Mutating an antibody against a SnoaL-like protein

Our target was a bacterial SnoaL-like domain-containing protein: MPRVTRERLQEFEDFLASYNKCWYEKDLSELRKIHANDGDIIYFDNHKDCDSFDIDDHLKKVKHFFETGNIVNLLYENMIVYENNNSACIIVTLRYSDKPKPGVRSTYYLEKEEMSWRIRHIHYSFDPNED

We started from this antibody Fv, numbered sequentially along each chain: VH: EVQLVESGGGLVQPGGSLRLSCAASGFDISGYLMHWVRQAPGKGLEWVAYIDSNTGRTSYADSVKGRFTISADTSKNTAYLQMNSLRAEDTAVYYCARFLSWFAPAFGYWGQGTLVTVSS VL: DIQMTQSPSSLSASVGDRVTITCRASQSISSRLAWYQQKPGKAPKLLIYSADILRSGVPSRFSGSRSGTDFTLTISSLQPEDFATYYCQQGDSAPLTFGQGTKVEIK

In silico complex, binder last:
């Protein structure tokens, strides 16, 4: 899969901004809609016991977090995107604005569905080289 | 600069055929859905079809299914609308349009339109 | 198919007035709603996308809002150049559908 151009990269930056907006606004309906329609998603979280293997389980955890957790702005840096005809892989460092280290090495795997890109898989891991 | 230029409109009799072209510049059509939207004189906007030239996926409004075919030639950076079995109600200005992005399904870019008149 | 019910079909207003146009979707479309301005003989021009995001270069007197399946376009202080027809459009699913339009006339 070739890397995308700088111009095309902006569209994927806008995607992540839109995804972050869903969290900031606690918009569960939009969160569901930006994932694969069949709900067969895999989410590997950077925190213990927060993995999910379908959209309904994932959204239950997100709903609980919206009720009990603290939403902070997410910062994205060093984005690289690989794109083919039907899929895209976003690779980026994610940082919490209130505690930016350690960074979170992040992968978003997207598939085309109808008129949009949809999330099939997310993988987050804390960078082991940062404190 | 993104530009879309339609051509191929004209006067045609009912039952006739016409092929519209949409020449794109400033972007590769392989990266975006290409749409046709039409507007009958004095009426509102009606979406007609889209194509994803990378996958070959298409979608059509019920009013044109079986009669119209959307296609693309990525080497010419051009989308097409083949219109067969034309009816008086197909009389409209036909616009080629593109979304702002795959993540903003709103028509940010439009051509000037080409008039198709179906009259006996 | 998703129906977009737009109101009013026309209105007359004076320069400086606050103008409000509404659209209702027949089912949830999330925030996948766009607003367009169209002048006679011209292609539509995108004003607002994602329900409330102003397109670059569009004057700040235009704004959009969402409440459930109800969407509103507001012109805070109508200008002579705002004489046009306005359309909403849902981008949630094909077939893409537009409201029937609102003609805004300057008195």
């Amino acid at each position: 899969m070739p890397r995308v151009t700088r111009e095309r990269l902006q569209e994927f930056e806008d995607f992540l901004a839109s995804y972050n907006k869903c969290w900031y606004e606690k918009d569960l309906s939009e969160l569901r809609k930006i994932h694969a329609n069949d709900g067969d998603i895999i989410y590997f979280d950077n925190h213990k016991d927060c993995d999910s293997f379908d959209i309904d389980d994932h959204l239950k955890k997100v709903k609980h977090f919206f009720e009990t957790g603290n939403i902070v702005n997410l910062l994205y840096e060093n984005m690289i995107v690989y794109e083919n005809n039907n899929s895209a892989c976003i690779i980026v460092t994610l940082r919490y604005s209130d505690k930016p280290k350690p960074g979170v090495r992040s992968t978003y795997y997207l598939e085309k569905e109808e008129m949009s890109w949809r999330i099939r898989h997310i993988h987050y891991s804390f960078d082991p080289n940062e404190d | 600069e993104v530009q879309l230029v339609e051509s191929g409109g004209g006067l045609v009799q009912p039952g006739g055929s016409l092929r519209l072209s949409c020449a794109a510049s400033g972007f590769d059509i392989s990266g975006y859905l290409m749409h046709w939207v039409r507007q009958a004189p004095g009426k509102g906007l009606e979406w007609v079809a889209y194509i994803d030239s990378n996958t070959g996926r298409t979608s059509y409004a019920d009013s044109v299914k079986g009669r119209f075919t959307i296609s693309a030639d990525t080497s010419k950076n051009t989308a097409y609308l083949q219109m067969n079995s034309l009816r008086a109600e197909d009389t409209a200005v036909y616009y080629c349009a593109r979304f702002l992005s795959w993540f903003a399904p709103a028509f940010g870019y439009w051509g000037q339109g080409t008039l198709v008149t179906v009259s006996s | 198919d998703i129906q977009m019910t737009q109101s009013p079909s026309s209105l007359s207003a004076s320069v400086g007035d606050r103008v409000t146009i509404t659209c209702r979707a027949s089912q949830s479309i999330s925030s996948r709603l766009a607003w367009y301005q169209q002048k006679p003989g011209k292609a539509p021009k995108l004003l607002i996308y994602s329900a409330d995001i102003l397109r670059s270069g569009v004057p700040s007197r235009f704004s959009g809002s969402r409440s459930g399946t109800d969407f509103t376009l507001t012109i805070s202080s109508l200008q002579p150049e705002d004489f046009a027809t306005y359309y909403c459009q849902q981008g949630d699913s094909a077939p893409l559908t537009f409201g029937q339009g609102t003609k805004v006339e300057i008195k």

The structures and binding outcomes here were all computed, not measured.

For this binder, heavy-chain Y50A/light-chain S93I was predicted to hinder binding greatly. Y50, in CDR-H2, had rested against target loop residue M115, which S93 only grazed. The mutant had no reliable pose. Alanine may have left the methionine uncovered, though the isoleucine could also have mattered. The starting design remained our baseline.

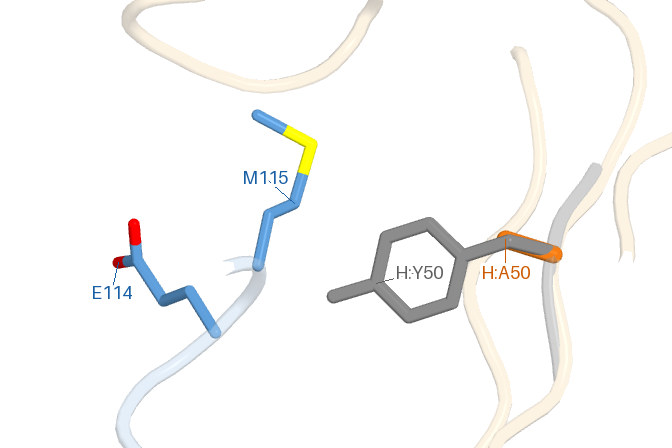
Heavy-chain Y50A, overlaid on the earlier pose near target E114 and M115, with the old side chain gray, the new one orange and target residues blue. The close-ups each come from a single predicted structure, whose polar contacts are dashed; the text counts only contacts that most of the models share.

When heavy-chain D52E/R57G was applied, modelled contact with the target weakened sharply. In CDR-H2, D52 had formed a salt bridge with target K112, while R57 brushed target N86, K112 and E114. No trustworthy pose emerged to tell us whether the longer acid or the missing arginine was responsible.

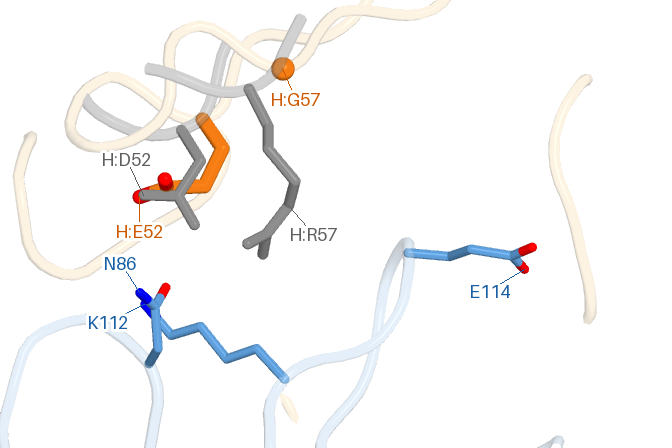
Heavy-chain D52E/R57G with target N86, K112 and E114.

With heavy-chain N54D/light-chain D52S, the target was predicted to be held more tightly. The new CDR-H2 aspartate still lay against target N85, adding a backbone hydrogen bond to it and a salt bridge to target K112. The light-chain mutation gave up a salt bridge to target K21. An acid beside K112 plausibly helped, but neither mutation was tested alone. Both entered the baseline.

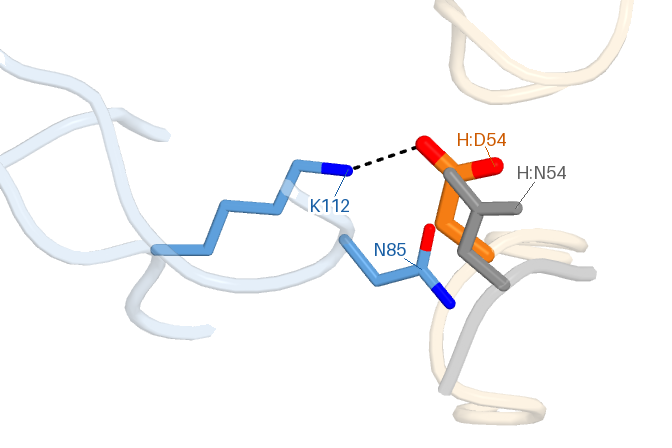
Heavy-chain N54D with target N85 and K112.

The computed effect of heavy-chain G26L/R98S on binding was a large reduction from the baseline. G26 had only skimmed target E7, and R98 had no consistent target contact, so the contacts did not explain it. The mutant could not be placed with confidence, perhaps because these residues had supported the shapes of CDR-H1 and CDR-H3.

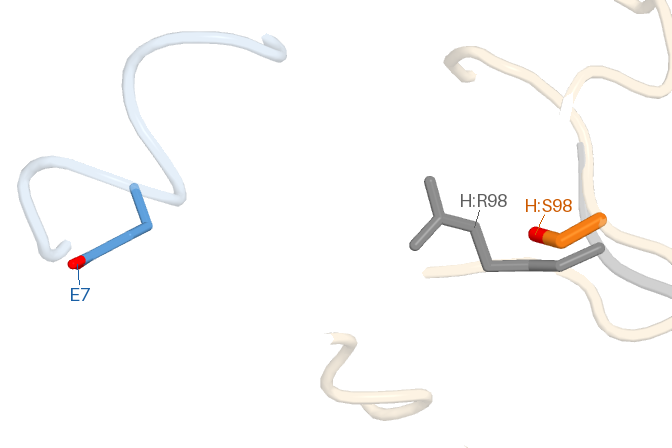
Heavy-chain R98S with target E7.

Relative to the baseline, heavy-chain F103Y made the predicted interaction weaker. This CDR-H3 phenylalanine had nestled against target E11, F15 and W117, whereas tyrosine lay along the helix at D14, F15 and S18. The added hydroxyl may have suited the original, partly aromatic niche poorly. We kept phenylalanine.

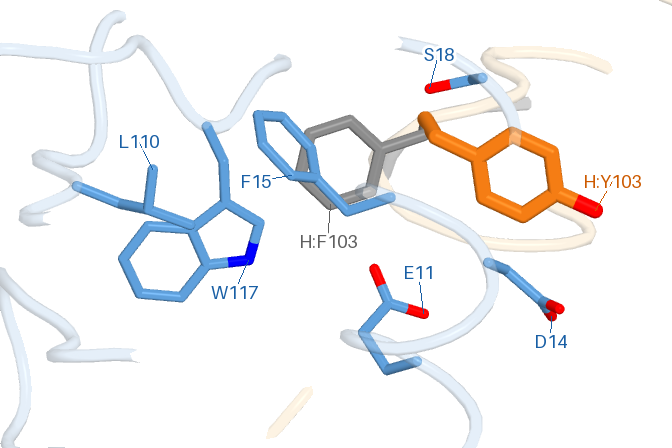
Heavy-chain F103Y with target E11, D14, F15, S18 and W117.

Heavy-chain S101G was expected to raise affinity greatly. Serine and glycine both made only glancing contact with target E11, but next door, heavy-chain W102 gained a backbone-to-backbone hydrogen bond with target strand residue W117. Heavy-chain F103 lost its packing on W117, and light-chain S30 moved from target E30 and K33 to S29. Glycine's small size and flexibility probably let CDR-H3 settle against the strand. This became the baseline.

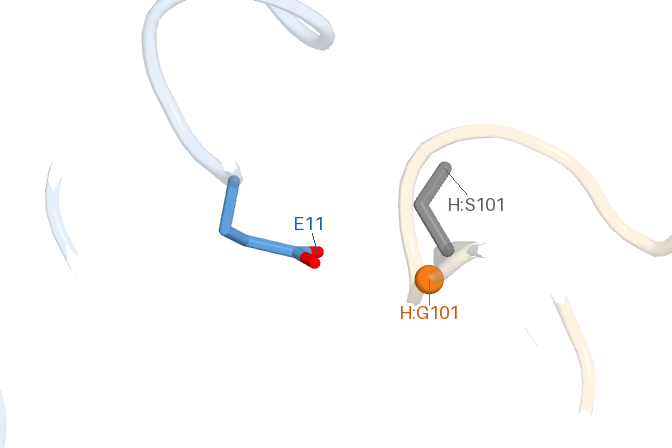
Heavy-chain S101G with target E11.

For this binder, light-chain G91S/D92E hindered predicted binding severely. In CDR-L3, position 91 still only brushed target M115. Glutamate at 92 kept the salt bridge to target K33 but lost the backbone hydrogen bond to it, and the backbone pairing of heavy-chain W102 with target W117 disappeared. Either larger side chain could have shifted the fit.

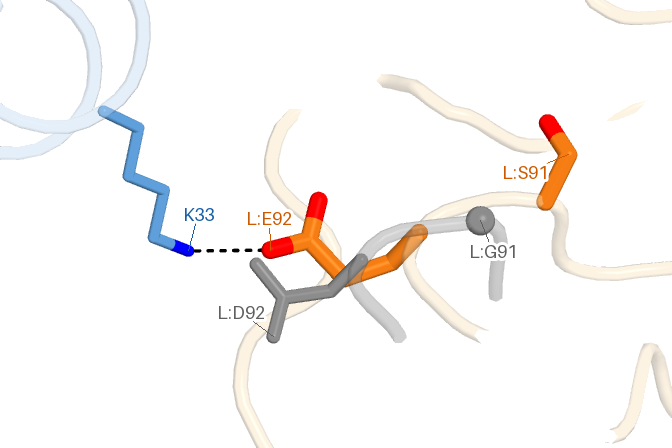
Light-chain G91S/D92E with target K33.

When light-chain S50R was applied, binding weakened in the model. This CDR-L2 serine had made a backbone hydrogen bond with target K21. Arginine instead hydrogen-bonded to target S18 and formed a salt bridge with E30. That sounds attractive, but heavy-chain W102 again lost its backbone bond to target W117, suggesting that the long side chain disturbed the fit elsewhere.

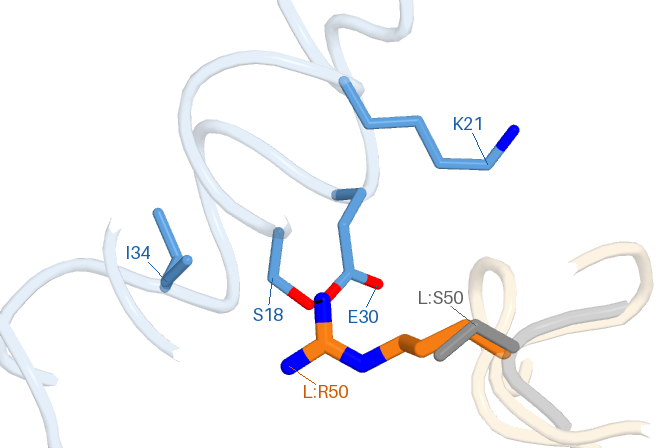
Light-chain S50R with target S18, K21 and E30.

With heavy-chain G101K/light-chain S31Y, the predicted hold on the target was far weaker. Lysine gained a salt bridge to target D14, while the CDR-L1 tyrosine replaced serine's hydrogen bonds to target E30 with packing alone. Heavy-chain W102 leaned toward target E11, losing K112, M115 and its backbone bond to W117. Bulk at 101 may have displaced it, although the tyrosine could have contributed.

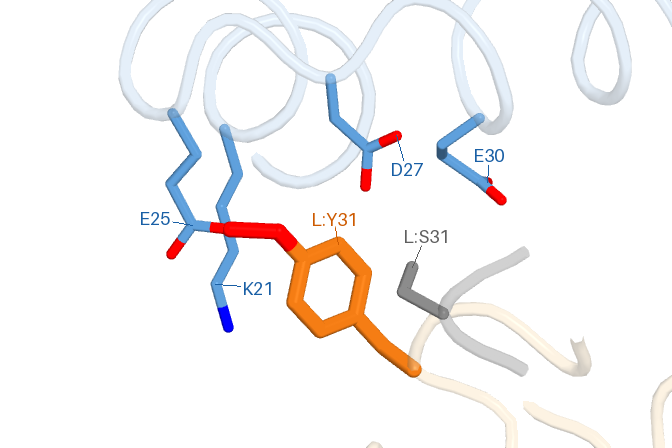
Light-chain S31Y with target K21, E25, D27 and E30.

The modelled effect of light-chain R32W was a steep reduction in binding. This CDR-L1 arginine had formed a salt bridge with target E30 and a hydrogen bond with S116, despite sitting near the positive K33 and R118. Tryptophan merely leaned on K33 and S116, and nearby light-chain hydrogen bonds to target S29 and K21 vanished. Arginine's polar bonds apparently outweighed the repulsion.

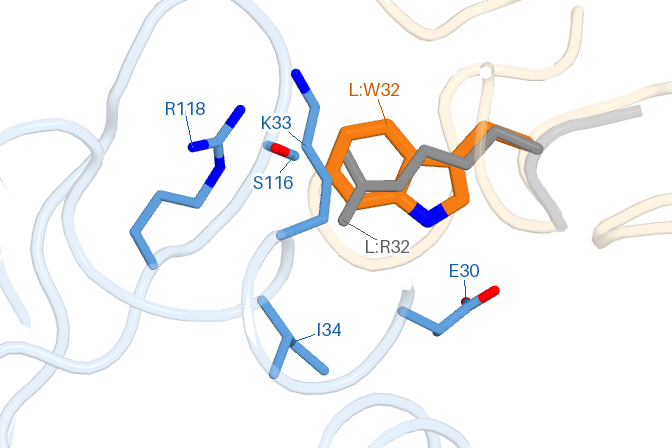
Light-chain R32W with target E30, K33, S116 and R118.

Relative to the baseline, heavy-chain F99L/G101L made the computed interaction much weaker. F99 had pressed against target M115, with G101 just reaching target E11, and the mutant found no dependable pose. The result fitted a need for room at 101, but removing an aromatic ring from the methionine could equally have mattered.

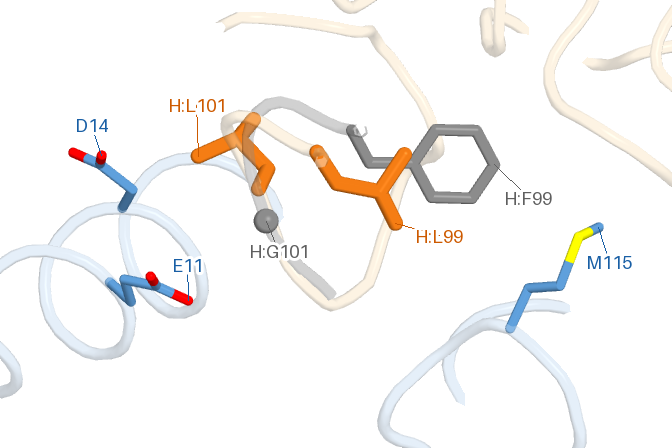
Heavy-chain F99L/G101L with target E11, D14 and M115.

Light-chain D92Q was expected to lower affinity greatly. Aspartate had held target K33 through both a salt bridge and a backbone hydrogen bond, while neutral glutamine only rested against it. Together with the earlier glutamate design, this suggested that both negative charge and short reach suited the position.

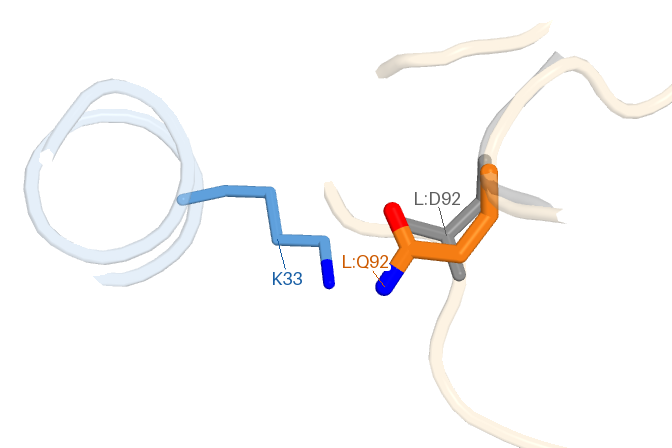
Light-chain D92Q with target K33.

For this binder, heavy-chain W102R was predicted to hinder binding drastically. The CDR-H3 tryptophan had spread across target K112, M115, S116 and W117, with backbone hydrogen bonds to E11 and W117. Arginine gave no convincing pose. A flexible, charged side chain presumably could not replace that broad, flat ring.

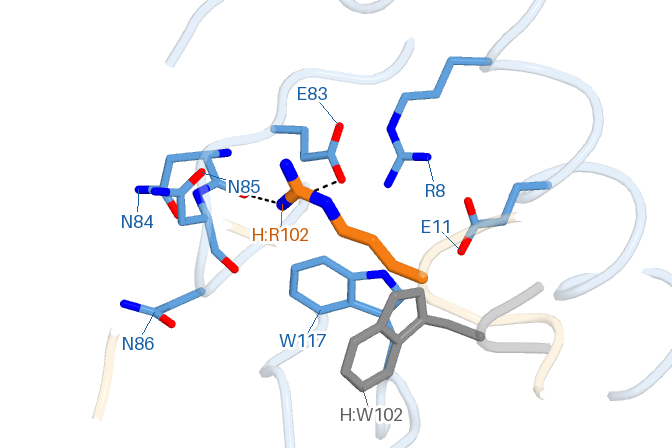
Heavy-chain W102R with target R8, E11, N85 and W117.

When heavy-chain Y50F/light-chain A94P was applied, predicted binding strengthened. Phenylalanine preserved tyrosine's packing on target M115, so that contact needed no hydroxyl. In CDR-L3, alanine had scarcely reached M115, whereas proline sat against both it and target E114. A fuller nonpolar enclosure probably helped, though the credit could not be divided. Both mutations joined the baseline.

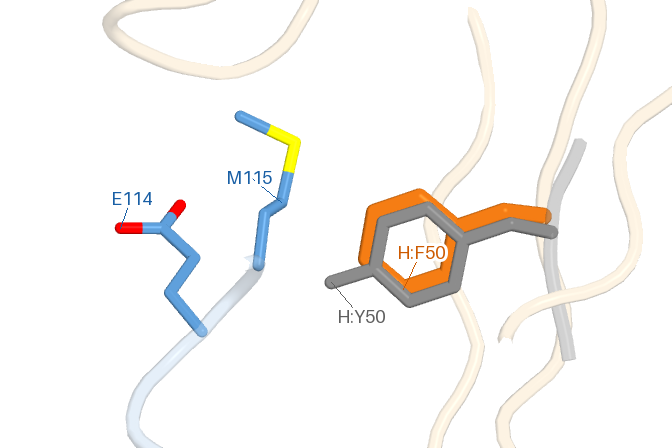
Heavy-chain Y50F with target E114 and M115.

With heavy-chain W102H/light-chain S31T, the target was expected to be held far more weakly, and the pose became uncertain. Histidine offered a much smaller ring to the target surface from K112 to W117, while threonine added a branch where serine had hydrogen-bonded to target D27 and E30. The arginine result pointed toward the lost tryptophan, without clearing the threonine.

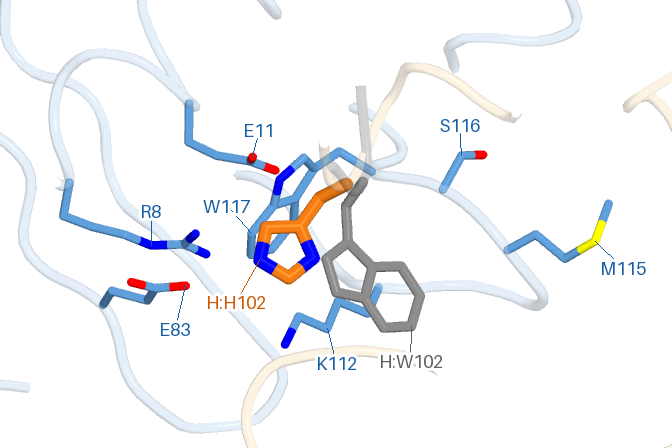
Heavy-chain W102H, overlaid on the earlier pose, with target E11, K112, M115, S116 and W117.

The best design, predicted to bind far better than the start, combined heavy-chain Y50F/N54D/S101G with light-chain D52S/A94P: VH: EVQLVESGGGLVQPGGSLRLSCAASGFDISGYLMHWVRQAPGKGLEWVAFIDSDTGRTSYADSVKGRFTISADTSKNTAYLQMNSLRAEDTAVYYCARFLGWFAPAFGYWGQGTLVTVSS VL: DIQMTQSPSSLSASVGDRVTITCRASQSISSRLAWYQQKPGKAPKLLIYSASILRSGVPSRFSGSRSGTDFTLTISSLQPEDFATYYCQQGDSPPLTFGQGTKVEIK

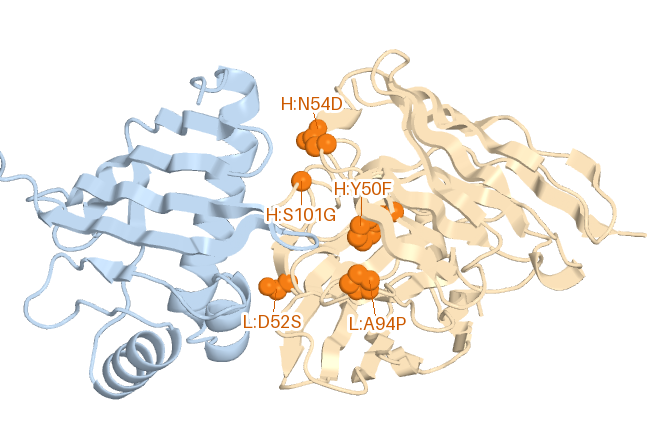
The final complex, with the target pale blue, the binder pale orange and side chains that differ from the start as orange spheres.

So what did the predictions favor for this target? At the center, they favored tryptophan at heavy-chain 102, covering the target's strand and pairing with the W117 backbone, flanked by glycine at 101 and phenylalanine at 103. Around target M115, they favored nonpolar side chains: heavy-chain L33, F50 and F99, with light-chain P94 and L96. Heavy-chain D54 was less certain, since its salt bridge did not persist in the final model.

Across target D27 to K33, the predictions favored precise polar contacts from the light chain: aspartate at 92 for K33, arginine at 32 for E30, and small serines at 30 and 31, with another at 50 facing target K21. They discouraged replacing the central tryptophan, crowding the glycine beside it, or trading salt bridges for packing alone. Even a new salt bridge came with weaker predicted binding when that tryptophan lost its hold on the strand.